A nanobody against a ribbon-helix-helix antitoxin from Bacteroidaceae

The starting design is a nanobody of 119 residues that sits against a helix of its target and reaches the neighbouring strands with CDR3. The target is a ribbon-helix-helix domain protein from Bacteroidaceae, the antitoxin component of a toxin-antitoxin system, and the sequence may represent just one domain. All structures and binding changes described here come from computation, not from experiment.

Target: MAKIIEYKTLKKRIVRAISKGNHSTKYIIEAVECELQYRDFCRAIAELQCEGIVSYSDELEGYYLTK

Starting nanobody: QVQLQESGGGLVQAGGSLRLSCAASGTTISTINIGWYRQAPGKQREWVAGILSDGSIRYADFVKGRFTISRDNAKNTVFLQMNSLKPEDTAVYYCNRLDRGISLGGSPWGKGTQVTVSS

Folding the sequences together gives this model.
Amino acid sequence: MAKIIEYKTLKKRIVRAISKGNHSTKYIIEAVECELQYRDFCRAIAELQCEGIVSYSDELEGYYLTK
Amino acid sequence: QVQLQESGGGLVQAGGSLRLSCAASGTTISTINIGWYRQAPGKQREWVAGILSDGSIRYADFVKGRFTISRDNAKNTVFLQMNSLKPEDTAVYYCNRLDRGISLGGSPWGKGTQVTVSS
Repeated sequence: MAKIIEYKTLKKRIVRAISKGNHSTKYIIEAVECELQYRDFCRAIAELQCEGIVSYSDELEGYYLTK
Repeated sequence: QVQLQESGGGLVQAGGSLRLSCAASGTTISTINIGWYRQAPGKQREWVAGILSDGSIRYADFVKGRFTISRDNAKNTVFLQMNSLKPEDTAVYYCNRLDRGISLGGSPWGKGTQVTVSS
């Protein structure tokens, strides 16, 4: 049975996954294990971007930590 | 699939107002997270404002209450009302998904809409 990750924990895990070198959406979702929470992932990544924590690189085709 | 088209830019005097539009096709605007960005010549593109699918709204600090983002679901459009414009607001304004890396190939940038604020 798939486990639903609490939203604040999901955001933290996304940041951690990116810090470990998972840059593509596919790899981040796999590393966090949030395949069943696609809408929550989209909201979380958008919020992290608005907060200045995460950015997206067209060149790398992936997310990175802004600072 | 999802296409976003910017419009509403122009030339205005300092202190003036403009309303930018981001019209969506290929999806329902209320199901995606949309942001406005801007890029001045020789500068990096920067985030301006965002509206999430649930209606939550965020602004960059430099906005300081001068801009208002809104969404009209009947028109499938996101707006950026820009008031008290300053010459430093001169840029090409773009809208895009805040979660740009979700689909293969990302979410490519549109042509943008030029905003020019004269002193």

Residues are numbered sequentially along each chain, not by an antibody scheme. Binder N33, W47 and L98 cover a helical patch formed by target C42, A46 and C50. CDR2 faces target R43 and E47 on the same helix, while CDR3 extends to target T25, Y56, D58 and Y63.

The mutant R100S is predicted to have diminished binding. In CDR3, binder R100 lies against target Y56 and forms a salt bridge with target D58. Serine has neither the reach nor the charge for this, which may be why the mutant finds no reliable binding mode.

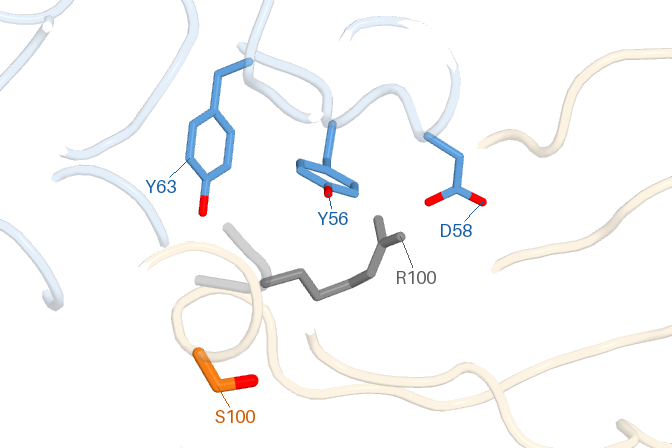
R100S is shown with target Y56, D58 and Y63, with the old side chain in gray, the new one in orange and target residues in blue. Only one of the repeated predictions is pictured each time, with dashes for its possible hydrogen bonds; the discussion ignores those that don't recur across predictions.

According to the model, D99V probably lowers affinity. Binder D99, also in CDR3, rests against target C42. Valine might seem a natural neighbour for cysteine, yet the complex can no longer be placed with confidence. The aspartate may help shape the loop, although its contact does not establish this.

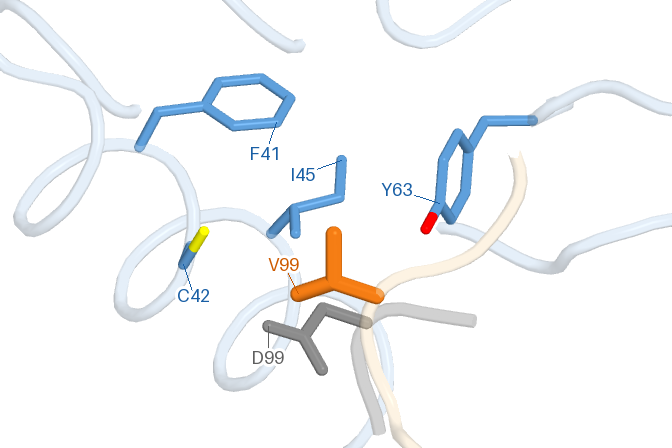
D99V is shown near target F41, C42, I45 and Y63.

Compared with the starting design, the binder carrying D54Q/R58H shows a large gain in predicted affinity. These CDR2 substitutions give up the salt bridges from binder D54 to target R43 and from binder R58 to target E47. Q54 now leans on R43, H58 keeps the contact with target C50, and binder L52 gains one with target A46. Exposed ion pairs often contribute little, and closer packing may outweigh them here, but neither substitution can be credited alone. Both are carried forward.

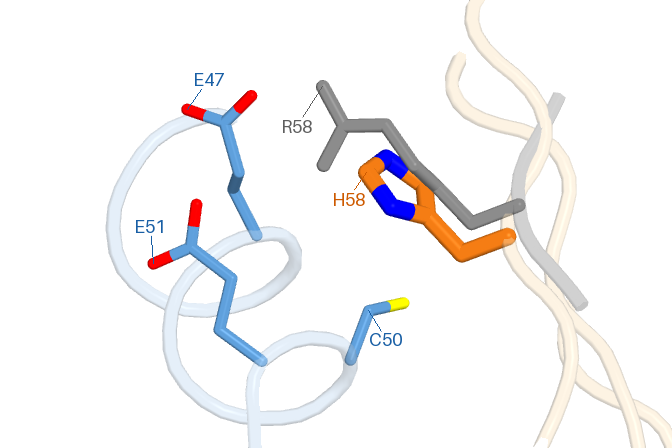
R58H is shown with target E47, C50 and E51.

The L98W/I102S mutant is expected to bind much worse than the best design so far. Binder L98 covers target A46 and C50, with its backbone hydrogen-bonded to target Q49, and binder I102 lies against target T25, Y38, F41 and C42. No dependable complex emerges after the change. Tryptophan could crowd the helix and serine removes nonpolar surface, so either could be responsible.

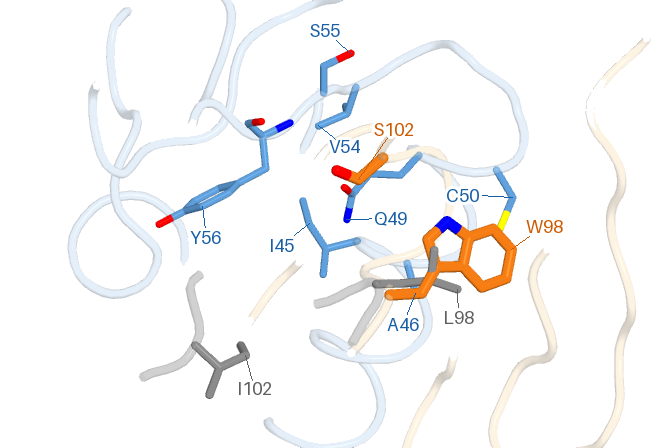
L98W/I102S, laid onto the earlier design's pose, is shown with target I45, A46, Q49, C50, V54, S55 and Y56.

The modelled effect of G101D is to improve binding. Binder G101 in CDR3 uses its backbone to hydrogen-bond with target T25 and Y63, whereas the aspartate packs against T25. Binder L98 loses contact with target C50, and binder I102 with target Y38. These changes do not clearly explain the gain, though replacing glycine may steady the loop. G101D is retained.

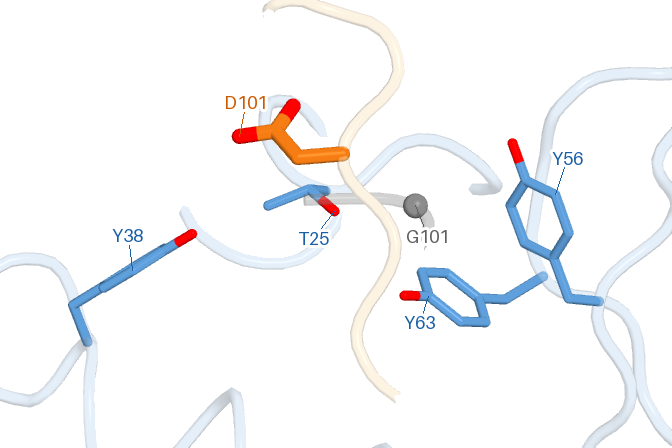
G101D is shown among target T25, Y38, Y56 and Y63.

Given D99Y/I102Y, the binder will likely bind far more weakly. In the best design so far, binder D99 touches target C42 and binder I102 now rests on target E61. With tyrosine at both positions, the placement becomes uncertain. The rings may be too bulky for this stretch of CDR3, but the pair does not reveal the share of each.

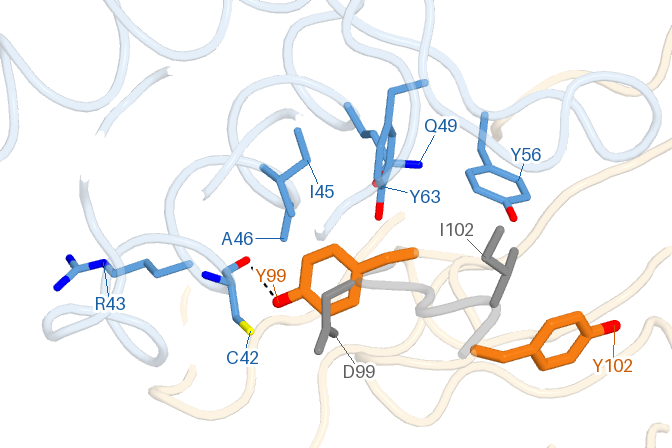
D99Y/I102Y is shown with target C42, R43, I45, A46, Q49, Y56 and Y63.

For S53D, predicted binding is greatly enhanced. Binder S53 in CDR2 has no lasting contact with the target, while the aspartate forms salt bridges with target R39 and R43. These arginines lie one helical turn apart, a spacing that lets a carboxylate engage both. CDR1 joins in, with the backbone of binder S30 hydrogen-bonding to R39 and binder T31 packing against it. Charge complementarity is the likely source of the gain, and S53D joins the best design so far.

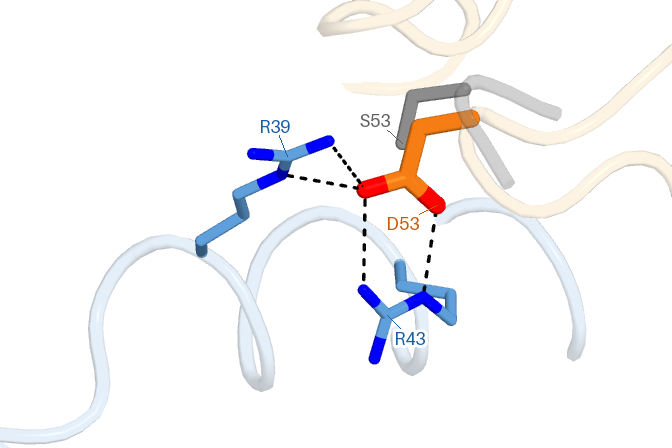
S53D is shown with target R39 and R43.

The model suggests that L52E sharply lowers affinity. Binder L52 lies on target A46 and E47, and the glutamate mutant has no well-defined binding mode. It would put a charge against an alanine methyl group and beside another carboxylate. An acid that suits position 53 thus appears mismatched just one residue away.

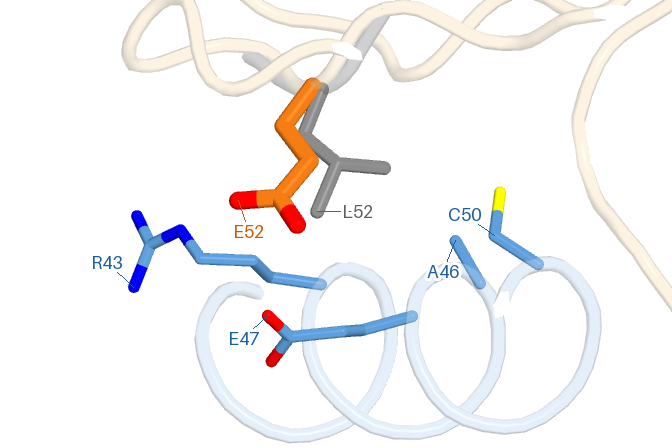
L52E, laid onto the earlier design's pose, is shown with target R43, A46, E47 and C50.

Relative to the best design so far, D99Y alone shows a large loss of computed affinity. The tyrosine keeps the contact with target C42 and adds target I45, but position 99 loses its backbone hydrogen bond to target Y63. Elsewhere, binder H58 gains a hydrogen bond to target E47, and binder L104 reaches target F41 and C42. However, binder N33 loses its hydrogen bond to the C42 backbone, binder L52 leaves target A46, and binder R100 loses its salt bridge to target D58. Since valine also fares worse, bulk is probably not the whole story, and the aspartate's polar character may help organize CDR3.

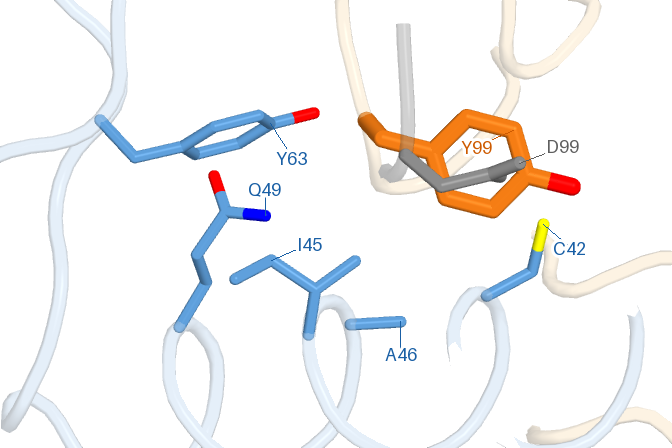
D99Y is shown with target C42, I45, A46, Q49 and Y63.

The D53G/L104V mutant is predicted to bind much worse. Glycine removes the salt bridges to target R39 and R43, and binder S30 and T31 also let go of R39. In CDR3, the shorter valine loses the contact that binder L104 makes with target T25. The result agrees with the earlier benefit of D53, but a contribution from L104V cannot be excluded.

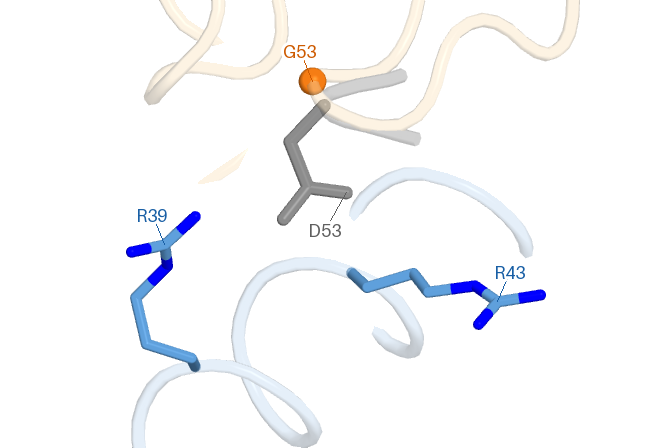
D53G is shown with target R39 and R43.

The computed effect of G50D is to reduce binding severely. Binder G50 in CDR2 only grazes target C50, and with aspartate the model settles on no convincing complex. A glycine with little contact may still matter because it leaves room for the helix, whereas a carboxylate here would probably be both crowded and poorly solvated.

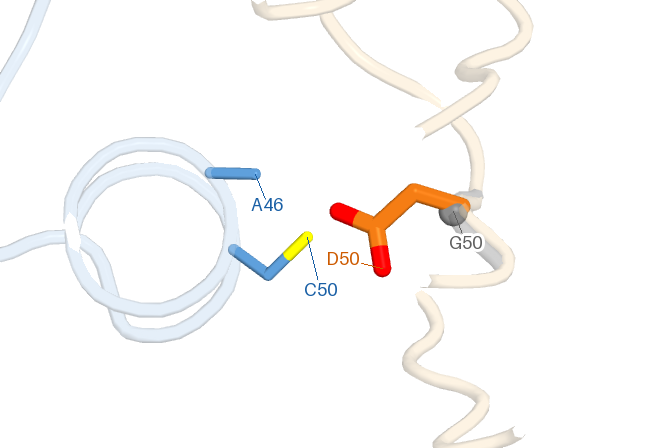
G50D, laid onto the earlier design's pose, is shown with target A46 and C50.

If given T31Q, the binder will likely bind about as well as before. Threonine and glutamine at this CDR1 position both lie against target R39, so the longer side chain appears to add nothing useful. T31 stays.

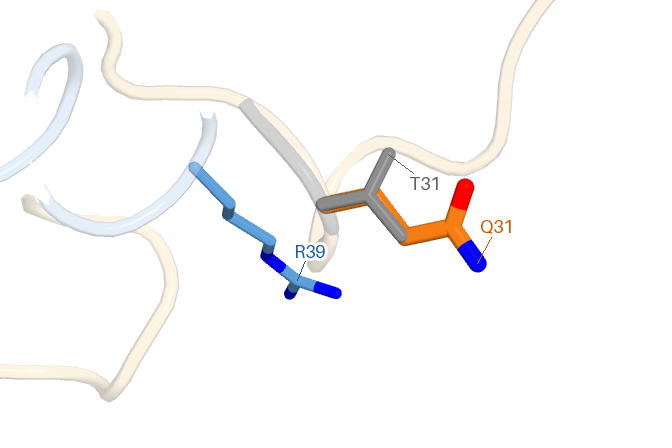
T31Q is shown beside target R39.

With L98P, modelled binding is greatly diminished. Proline still touches target A46 and C50 and packs against target Q49, but the backbone hydrogen bond to Q49 is gone, as might be expected of a residue with no amide hydrogen. The nanobody shifts, bringing binder N33 onto target C50 and binder W47 to the C50 backbone and target E51. Binder S30 and T31 lose target R39, and N33 loses its bond to the backbone of target C42. The new contacts apparently do not compensate.

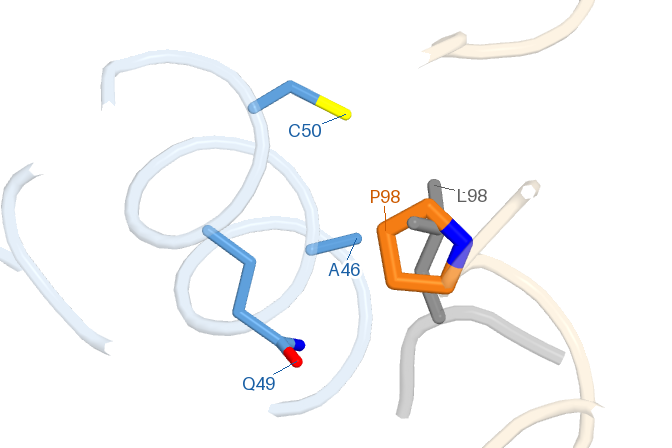
L98P is shown with target A46, Q49 and C50.

By the model's estimate, L98H probably lowers affinity. Histidine preserves the contacts with target A46 and C50 and the backbone hydrogen bond to target Q49, and also packs against Q49. Lost contacts therefore do not explain the decline. A flat, polar ring may simply suit this nonpolar patch less well than leucine.

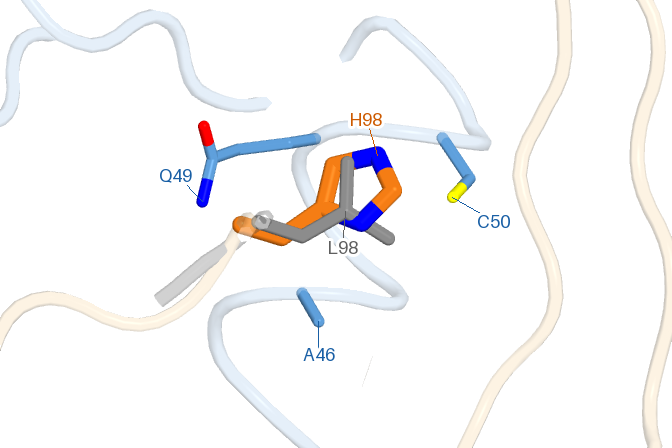
L98H is shown with target A46, Q49 and C50.

Against the best design so far, the binder carrying L98T shows a large drop in predicted affinity, and its position on the target becomes unclear. Threonine is short, polar and branched near the backbone, so it may fail to cover target A46 and C50. Taken together, the mutants at binder position 98 suggest a need for both leucine's nonpolar shape and an ordinary backbone.

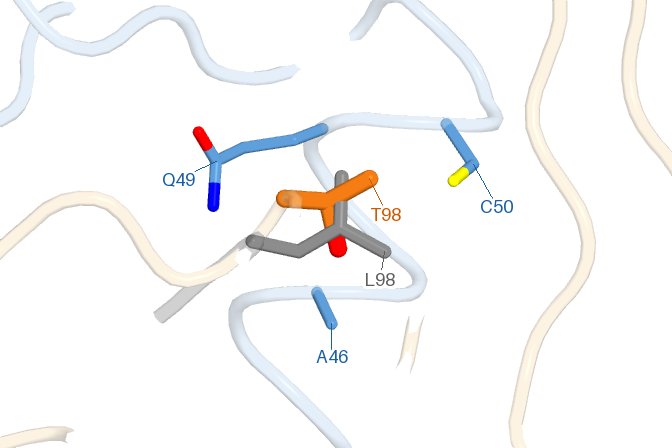
L98T is shown with target A46, Q49 and C50.

The L52Y/D99Y mutant is expected to bind far worse. It replaces the leucine on target A46 and E47 and the aspartate beside target C42 and Y63, and yields no trustworthy placement. Because D99Y alone is already very damaging in the model, the result says little about tyrosine at binder position 52.

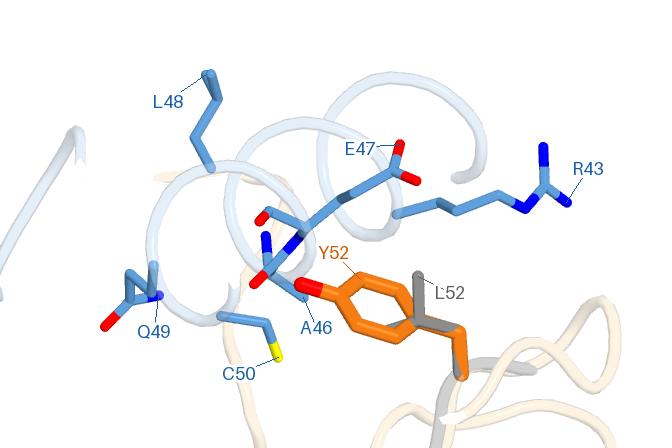
L52Y, laid onto the earlier design's pose, is shown with target R43, A46, E47, L48, Q49 and C50.

T31S does essentially nothing to predicted binding. Serine only brushes target R39, where threonine packs against it. With glutamine also tolerated, this side chain seems to contribute little, and T31 again stays.

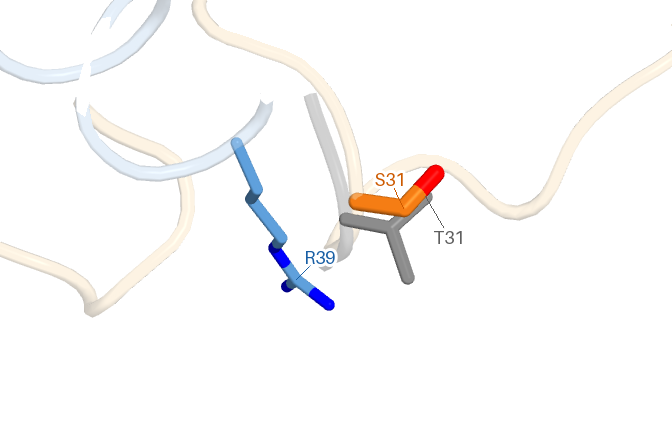
T31S is shown beside target R39.

The best design overall carries S53D/D54Q/R58H/G101D. It is predicted to bind far better than the starting nanobody, and its interface is modelled with confidence.

Final nanobody: QVQLQESGGGLVQAGGSLRLSCAASGTTISTINIGWYRQAPGKQREWVAGILDQGSIHYADFVKGRFTISRDNAKNTVFLQMNSLKPEDTAVYYCNRLDRDISLGGSPWGKGTQVTVSS

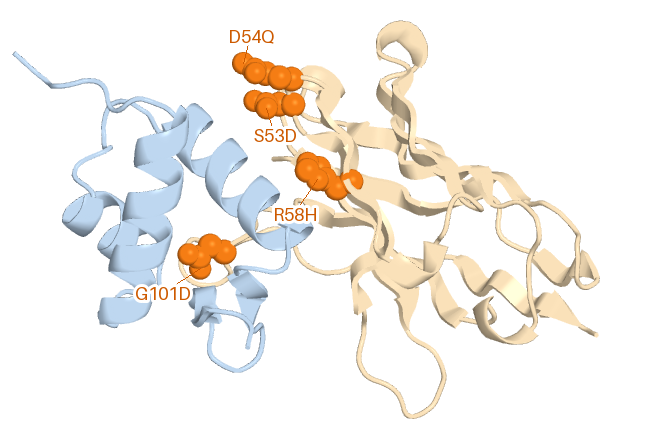
The whole final complex is shown with the target in pale blue, the binder in pale orange and the side chains that differ from the start as orange spheres.

The predictions favor a binder that matches the changing chemistry along the target's helix. Target R39 and R43 call for an acid, supplied by binder D53. The patch around target A46 and C50 favors leucine at binder positions 52 and 98, with glycine leaving room at position 50 and the backbone of L98 bonded to target Q49. Binder Q54 and H58 are favored as a pair over the original charged residues, while position 31 accepts each of the polar side chains tried.

In CDR3, the predictions favor aspartate at position 99, arginine at 100 to pair with target D58, and aspartate at 101, which in the final model hydrogen-bonds to target T25 and Y56. Binder I102 and L104 also make contacts, but their individual importance is untested. The changes to avoid are acids at binder positions 50 and 52, proline or polar residues at 98, valine or tyrosine at 99, and loss of the long, basic side chain at 100.